Q: What is the target?

A: It is a Spirochaetota protein, possibly a single domain, annotated as containing a dinitrogenase iron-molybdenum cofactor biosynthesis domain. The site spans a helix and neighboring strands and loops.

Q: The binder is a nanobody, and both chains are numbered sequentially, without an antibody numbering scheme.

Target: MRIAVIAASEKRSERLTRCAQALSRQFSVEGHVSDFFTTTDSRFSTYDYLVVCSEPSGAGSAMGKKLGVQLSQGGNLVGKRSMAILVKSGLLPRKALANMMKILEKEGMVVTMAELVANEAESAAAAREAPLIRG

Starting nanobody: QVQLVESGGGLVQAGGSLRLSCAASGSTLSNYYIGWYRQAPGKQRDFLAVIFPSGSLFYADSVKGRFTISRDNAKNTAYLQMNSLKVEDTAVYYCAAFRFGRRGFDYWGQGTQVTVSS

The two are predicted to dock like this:
């Protein structure tokens, strides 16, 4: 499969970047074509599966505006199968993940998996569990 | 586990209509995204329509206004009403069920052939 791994957050985060890169590397180890993005790209819609990685904008559950803007500029994502990965930070990570999922769903994206991750190892594990196998 | 079985395909003349059904067993569809896709020979599988667990509906631009997705929870069945059919709509049509949350399989039916003649 062709997979886009997108790191999008209000602030540049080294931890977010490392986690997203770990996901992308794991998809490549499993034989997928995995491309990593940190900026808006109009070609997101051309991928078979999207992995959106983000983090809360502050200590609470808010995600900020940048994620939605990047996705809206990624082409027509209606019906695109996707995974939501939230790198744990702040006091309300589960609510932040729920807020992240609402942002993706507003774009018409089908979120097939959603996970909280703390580090690169958990990110790689999430990639291994992705529902990429056609039934 | 969810099993999906499509039905309602067949031969139809251009301009005609067909209604596809997707019967589910093994679990209720109310917590799933339900989508319709199609694949013509030698082409990639195309997205057509999706209904969210919330009831929200989204369509591919190529079928908007002609196709309508719906769901009957009492019958555990999803539908695709296809109007104003064109020869280019000829394909195998698939329904799919996707569950939001932790790891699970995407569930796909085996497909039903739709052939549109001029």
């Amino acid at each position: 499969m062709r997979i886009a791994v997108i790191a999008a957050s209000e602030k540049r985060s080294e931890r977010l970047t490392r986690c997203a890169q770990a996901l992308s590397r794991q998809f490549s180890v499993e034989g997928h074509v995995s491309d990593f993005f940190t900026t808006t790209d109009s070609r997101f819609s051309t991928y078979d599966y999207l992995v959106v990685c983000s983090e809360p904008s502050g200590a609470g559950s808010a995600m900020g505006k940048k994620l939605g803007v990047q996705l809206s500029q990624g082409g027509n994502l209606v019906g695109k199968r996707s995974m939501a990965i939230l790198v744990k930070s702040g006091l309300l990570p589960r609510k932040a993940l729920a807020n992240m999922m609402k942002i993706l769903e507003k774009e018409g994206m089908v979120v097939t998996m959603a996970e909280l991750v703390a580090n690169e190892a958990e990110s790689a594990a999430a990639a291994r569990e992705a529902p990429l196998i056609r039934g | 586990q969810v099993q999906l079985v499509e039905s309602g395909g067949g031969l139809v003349q251009a301009g005609g209509s067909l209604r596809l059904s997707c019967a589910a067993s093994g679990s209720t569809l109310s917590n799933y995204y339900i989508g319709w896709y199609r694949q013509a020979p030698g082409k990639q599988r195309d997205f057509l329509a999706v209904i969210f667990p919330s009831g929200s509906l989204f369509y591919a631009d190529s079928v908007k206004g002609r196709f309508t997705i719906s769901r009957d929870n009492a019958k555990n069945t999803a539908y695709l009403q296809m109007n104003s059919l064109k020869v280019e709509d000829t394909a195998v049509y698939y329904c799919a069920a996707f569950r939001f949350g932790r790891r699970g399989f995407d569930y796909w039916g085996q497909g039903t052939q739709v052939t549109v003649s001029s």

How do they meet?

A: All structures and effects here are computed, and none has been checked by experiment. Nanobody Y33, in CDR1, hydrogen-bonds to target E105. Framework F47 and CDR2's F52 and F58 cover a patch around target V78 and G108. CDR3 rests on target M101 and V110 and forms salt bridges with R81, E115 and E129.

Q: The first step makes two swaps in the nanobody's CDR3, F100->P/G104->A. What happens?

A: The pair is predicted to stabilize the complex and becomes the working design. Proline only grazes target M101, where phenylalanine packed, and A104 remains marginal. Nanobody R102 loses target E115, while Y33 gains packing on E105 and V111. Both swaps restrict backbone motion, which may help shape the loop.

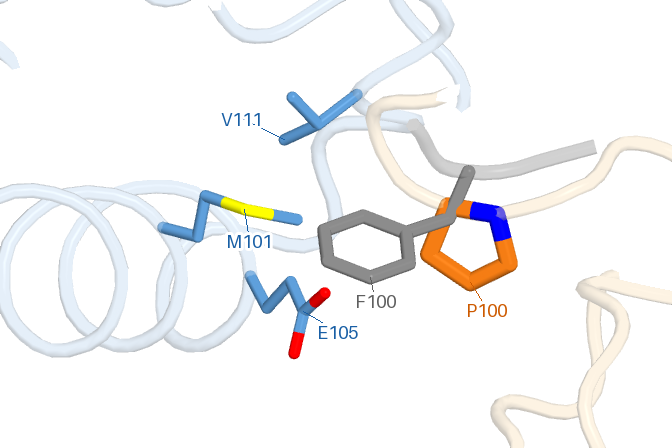
F100->P near target M101, E105 and V111, with the old side chain gray, the new one orange and target residues blue. These views use one predicted model apiece and draw its polar contacts as dashes; the description keeps to bonds found in a majority of the models.

Q: And F52->M/F58->H in CDR2?

A: Predictions have this destabilizing the complex. Both side chains keep their packing around target G108, and H58 adds a hydrogen bond to the E105 backbone. The contacts do not explain the loss.

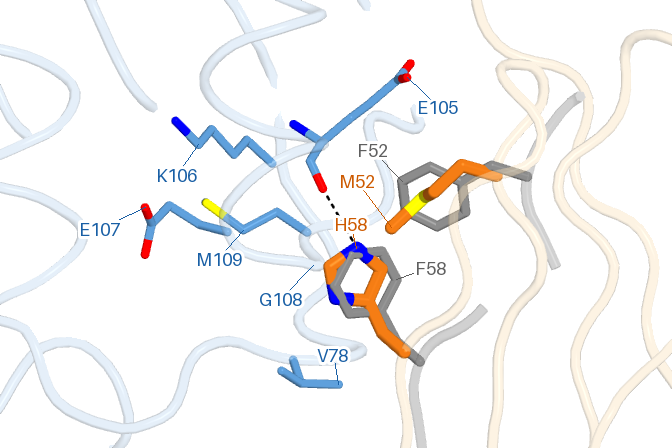
F52->M/F58->H beside target V78, E105 and G108.

Q: What about F98->I/G101->Y in CDR3?

A: A large stabilization is predicted, and both swaps carry forward. Isoleucine sits more loosely on target V110. Tyrosine trades glycine's backbone hydrogen bonds to target V111 and A114 for packing on M101, which nanobody P100 now also presses against. Covering that methionine may help, though neither swap is isolated.

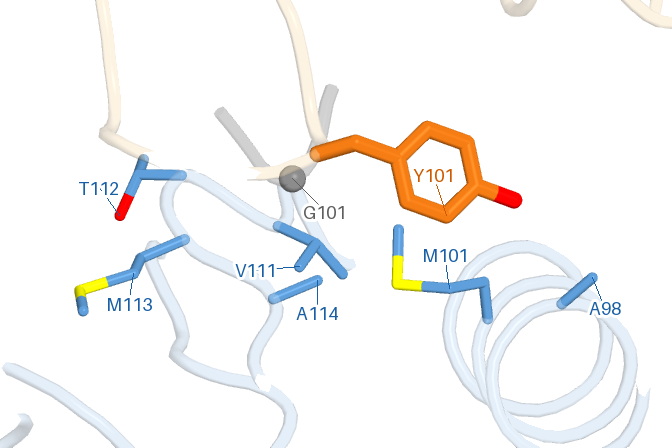
G101->Y with target M101, V111 and A114.

Q: Next is Y33->W/D106->E.

A: This is expected to destabilize the complex. Tryptophan packs on target M101, V110 and V111 but lacks tyrosine's hydrogen bond to E105. Glutamate in CDR3 preserves the salt bridge to target R81, so the missing hydrogen bond is the likelier cost.

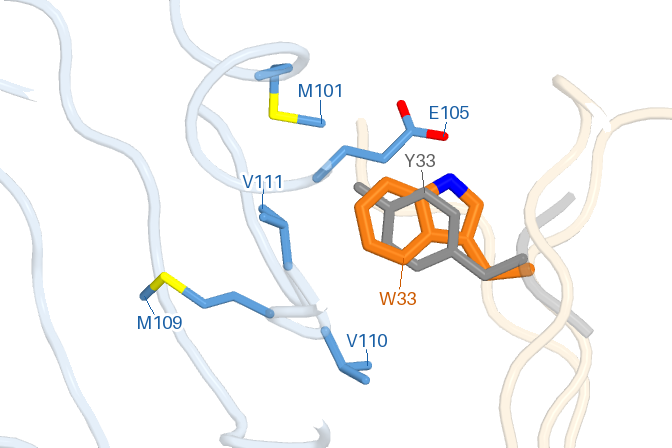
Y33->W among target M101, E105, V110 and V111.

Q: How does Y33->N/Y59->D fare?

A: The modelled complex is destabilized. Asparagine only brushes target E105 and V111, apparently too short to reproduce tyrosine's packing and hydrogen bond. CDR2 position 59 skims target V78 either way.

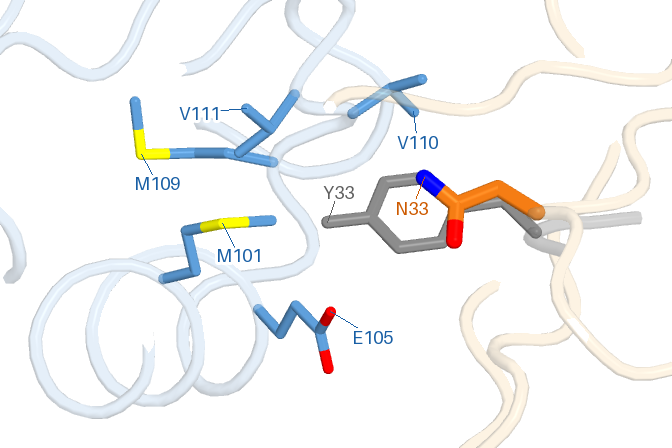
Y33->N near target E105, V110 and V111.

Q: What does F52->I/Y59->F do?

A: It is predicted to destabilize the complex sharply. Isoleucine keeps target E105 but loses G108, while position 59 stays peripheral. Glycine leaves the backbone exposed, and a branched side chain may lie against it less easily than a flat ring.

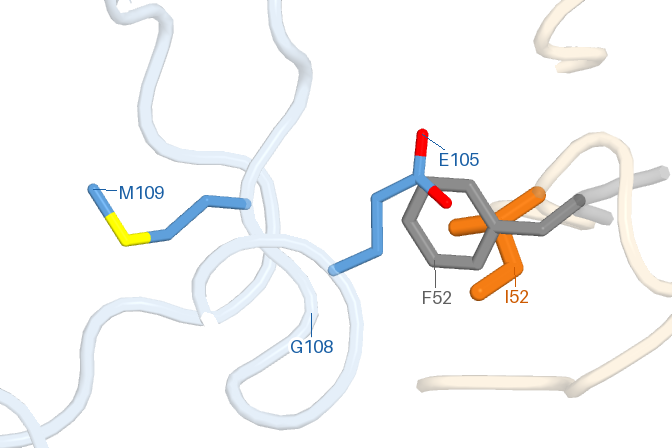
F52->I beside target E105, G108 and M109.

Q: And F52->R/P100->I?

A: Severe destabilization is predicted. In the working design, F52 covers target E105 and G108, while P100 packs on M101 and makes a backbone hydrogen bond with A114. The variant cannot be placed reliably on the target, so there are no new contacts to interpret.

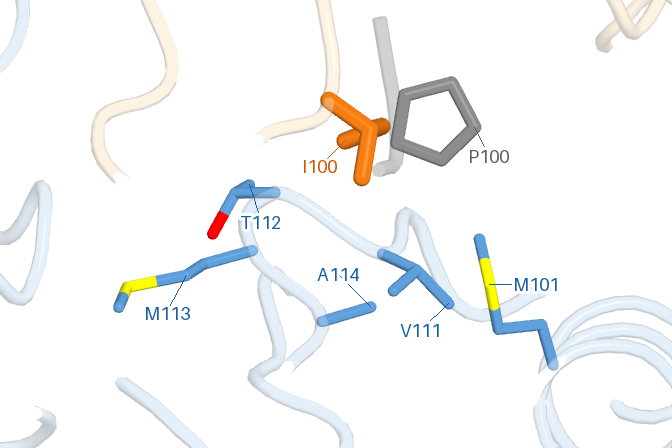
P100->I with target M101, V111 and A114.

Q: What follows from Y33->E/A104->I?

A: The prediction is a destabilized complex. Glutamate hydrogen-bonds to the target's V111 backbone but gives up tyrosine's packing, and its charge may sit poorly near E105. Isoleucine also loses alanine's contact with target T112.

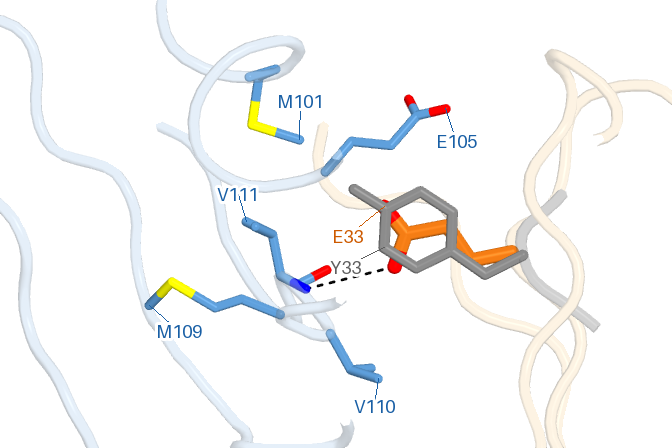
Y33->E near target E105, V110 and V111.

Q: Suppose the swaps are Y33->L/F52->I.

A: Together they strongly destabilize the predicted complex. Leucine retains only target V110 and has no hydroxyl for E105. Isoleucine again misses target G108, so two adjacent contacts thin out at once.

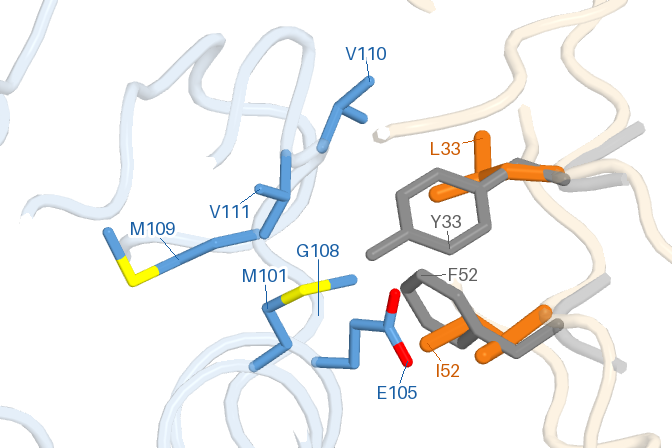
Y33->L/F52->I facing target E105, G108 and V110.

Q: How about Y101->S/R103->G in CDR3?

A: Predicted stability is essentially unchanged, and the working design stays. Serine gives up packing on target M101, and arginine had only grazed E129. Framework R45 gains packing and a hydrogen bond at the target's terminal G135, which may compensate. Tyrosine at 101 is therefore not indispensable.

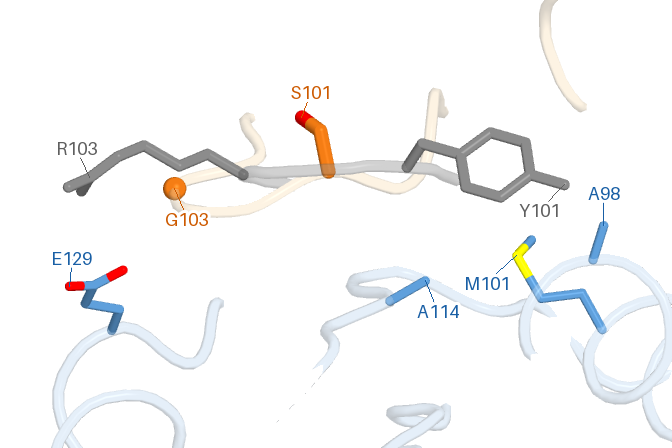
Y101->S/R103->G with target M101, A114 and E129.

Q: And P100->V/R103->G?

A: Here the complex is predicted to be greatly destabilized. Valine packs on target M101, V111 and M113 but loses proline's backbone hydrogen bond to A114. Glycine at 103 makes little contact and was tolerated in the previous step, which points toward proline, perhaps because it holds the backbone in position.

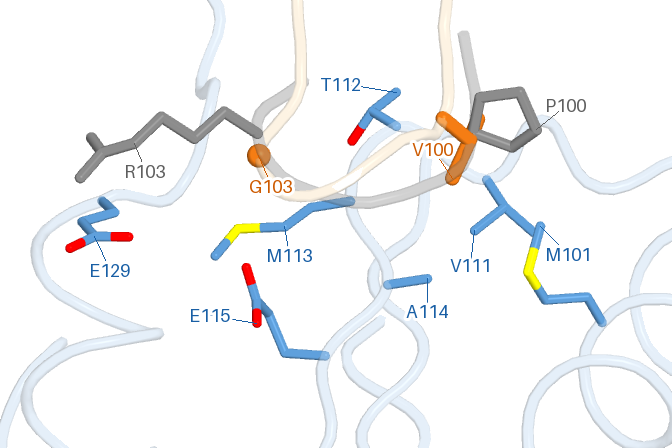
P100->V/R103->G near target M101, A114 and E115.

Q: What comes of F52->N/D106->W?

A: Modelling shows a marked destabilization. Asparagine loses target G108. Tryptophan packs on target R81 and T112 but cannot replace aspartate's salt bridge, so either swap could be costly.

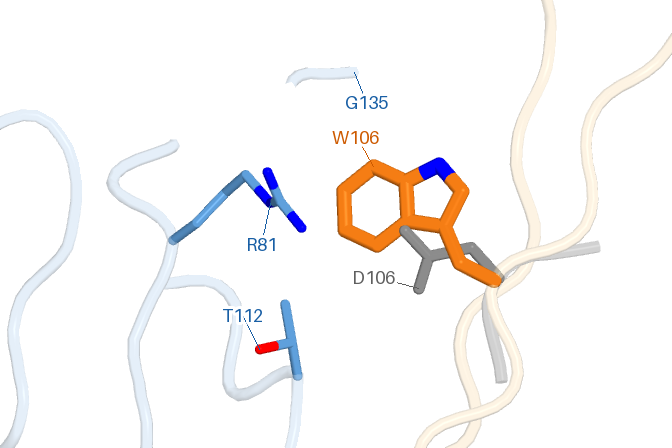
D106->W beside target R81 and T112.

Q: Next comes F52->H/Y101->I.

A: This pair is predicted to destabilize the complex substantially. Histidine keeps target E105 and G108 and adds a hydrogen bond to the M109 backbone, while isoleucine loses M101. Since serine also lost that contact without a net cost, the contacts explain this only partly.

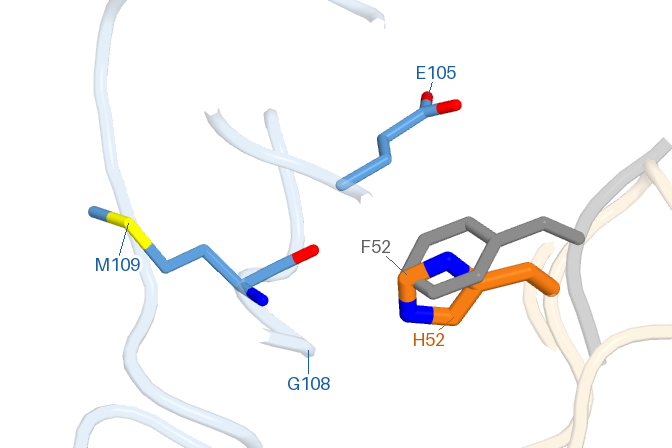
F52->H with target E105, G108 and M109.

Q: What about F52->M/P53->L in CDR2?

A: These are predicted to stabilize the complex, and they join the working design. Methionine preserves packing on target E105 and G108. Leucine lightly touches target M101 and E105, where proline had no lasting contact. Nanobody S54 now hydrogen-bonds to E105 through both backbone and side chain, and Y33 gains target M101. Removing proline may let the loop settle closer. Methionine lost out alongside H58 in an earlier design, so its context seems to matter.

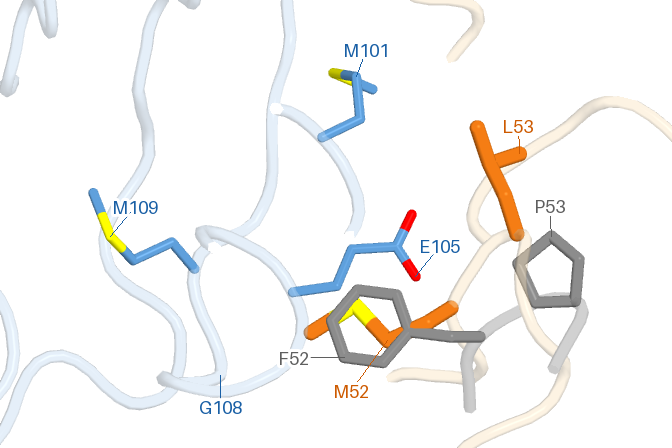
F52->M/P53->L near target M101, E105 and G108.

Q: And V50->Y/D106->Q?

A: A steep destabilization is expected. Tyrosine in CDR2 packs on target V110 as valine did, with added bulk. Glutamine hydrogen-bonds to target R81 and the P131 and I133 backbone, but these neutral bonds may not make up for the lost salt bridge.

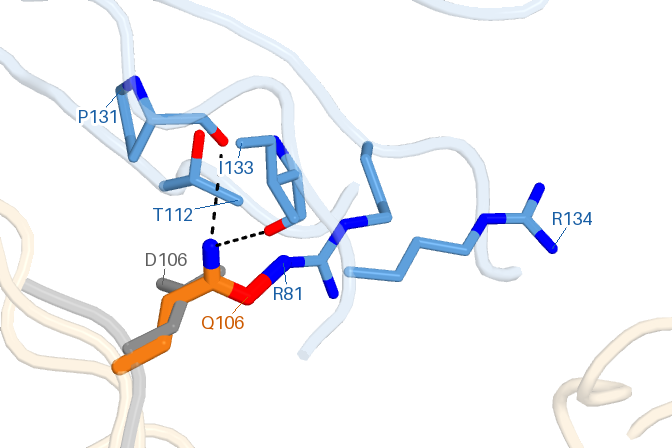
D106->Q among target R81, P131 and I133.

Q: What does Y33->F/Y101->M give?

A: It heavily destabilizes the modelled complex. Phenylalanine keeps most of the packing but loses target M101 and the hydrogen bond to E105. The new methionine gives up tyrosine's packing on target L97, M101 and A114, and nanobody P100 loses its backbone bond to A114. The blame cannot be divided between the swaps.

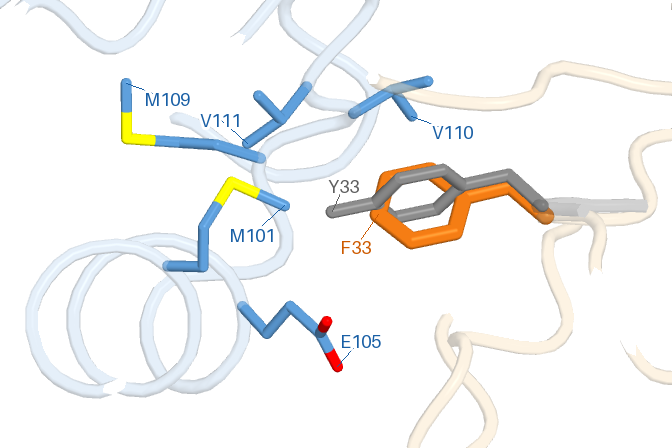
Y33->F beside target M101, E105, V110 and V111.

Q: Which design is best overall?

A: The one carrying F52->M/P53->L/F98->I/F100->P/G101->Y/G104->A. It is predicted to form a far more stable complex than the start, with a confidently modelled interface.

Final nanobody: QVQLVESGGGLVQAGGSLRLSCAASGSTLSNYYIGWYRQAPGKQRDFLAVIMLSGSLFYADSVKGRFTISRDNAKNTAYLQMNSLKVEDTAVYYCAAIRPYRRAFDYWGQGTQVTVSS

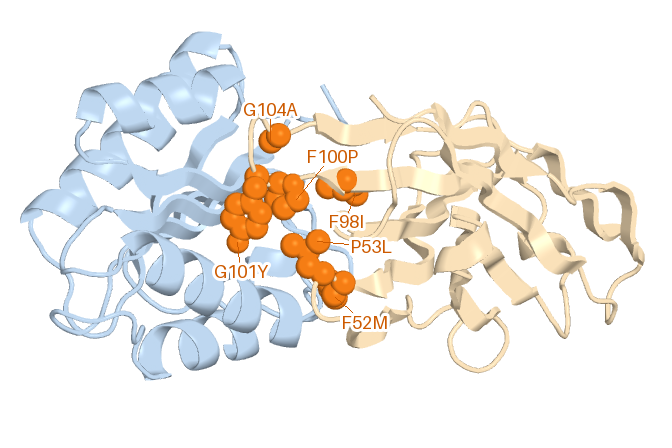
The final complex, with the target pale blue, the nanobody pale orange and changed side chains as orange spheres.

Q: What does this target want from a binder?

A: The predictions favor nonpolar cover over target M101, V110 and V111, with polar partners for E105 and R81, although paired swaps leave individual roles inferred. Nanobody Y33 supplies both a packing ring and a hydroxyl for E105, joined there by S54. Position 52 suits phenylalanine or, beside L53, methionine against target G108. Nanobody F47 and F58 cover target V78, and V50 rests on V110.

In CDR3, the predictions favor P100, with its backbone bond to target A114, and D106 opposite R81. Nanobody I98, Y101 and A104 add packing along target T112 to A114, though serine at 101 is tolerated with G103. They disfavor replacing Y33 or P100, putting branched or polar side chains at 52, and removing the charge at 106. An extra hydrogen bond alone is no guarantee of better predicted stability.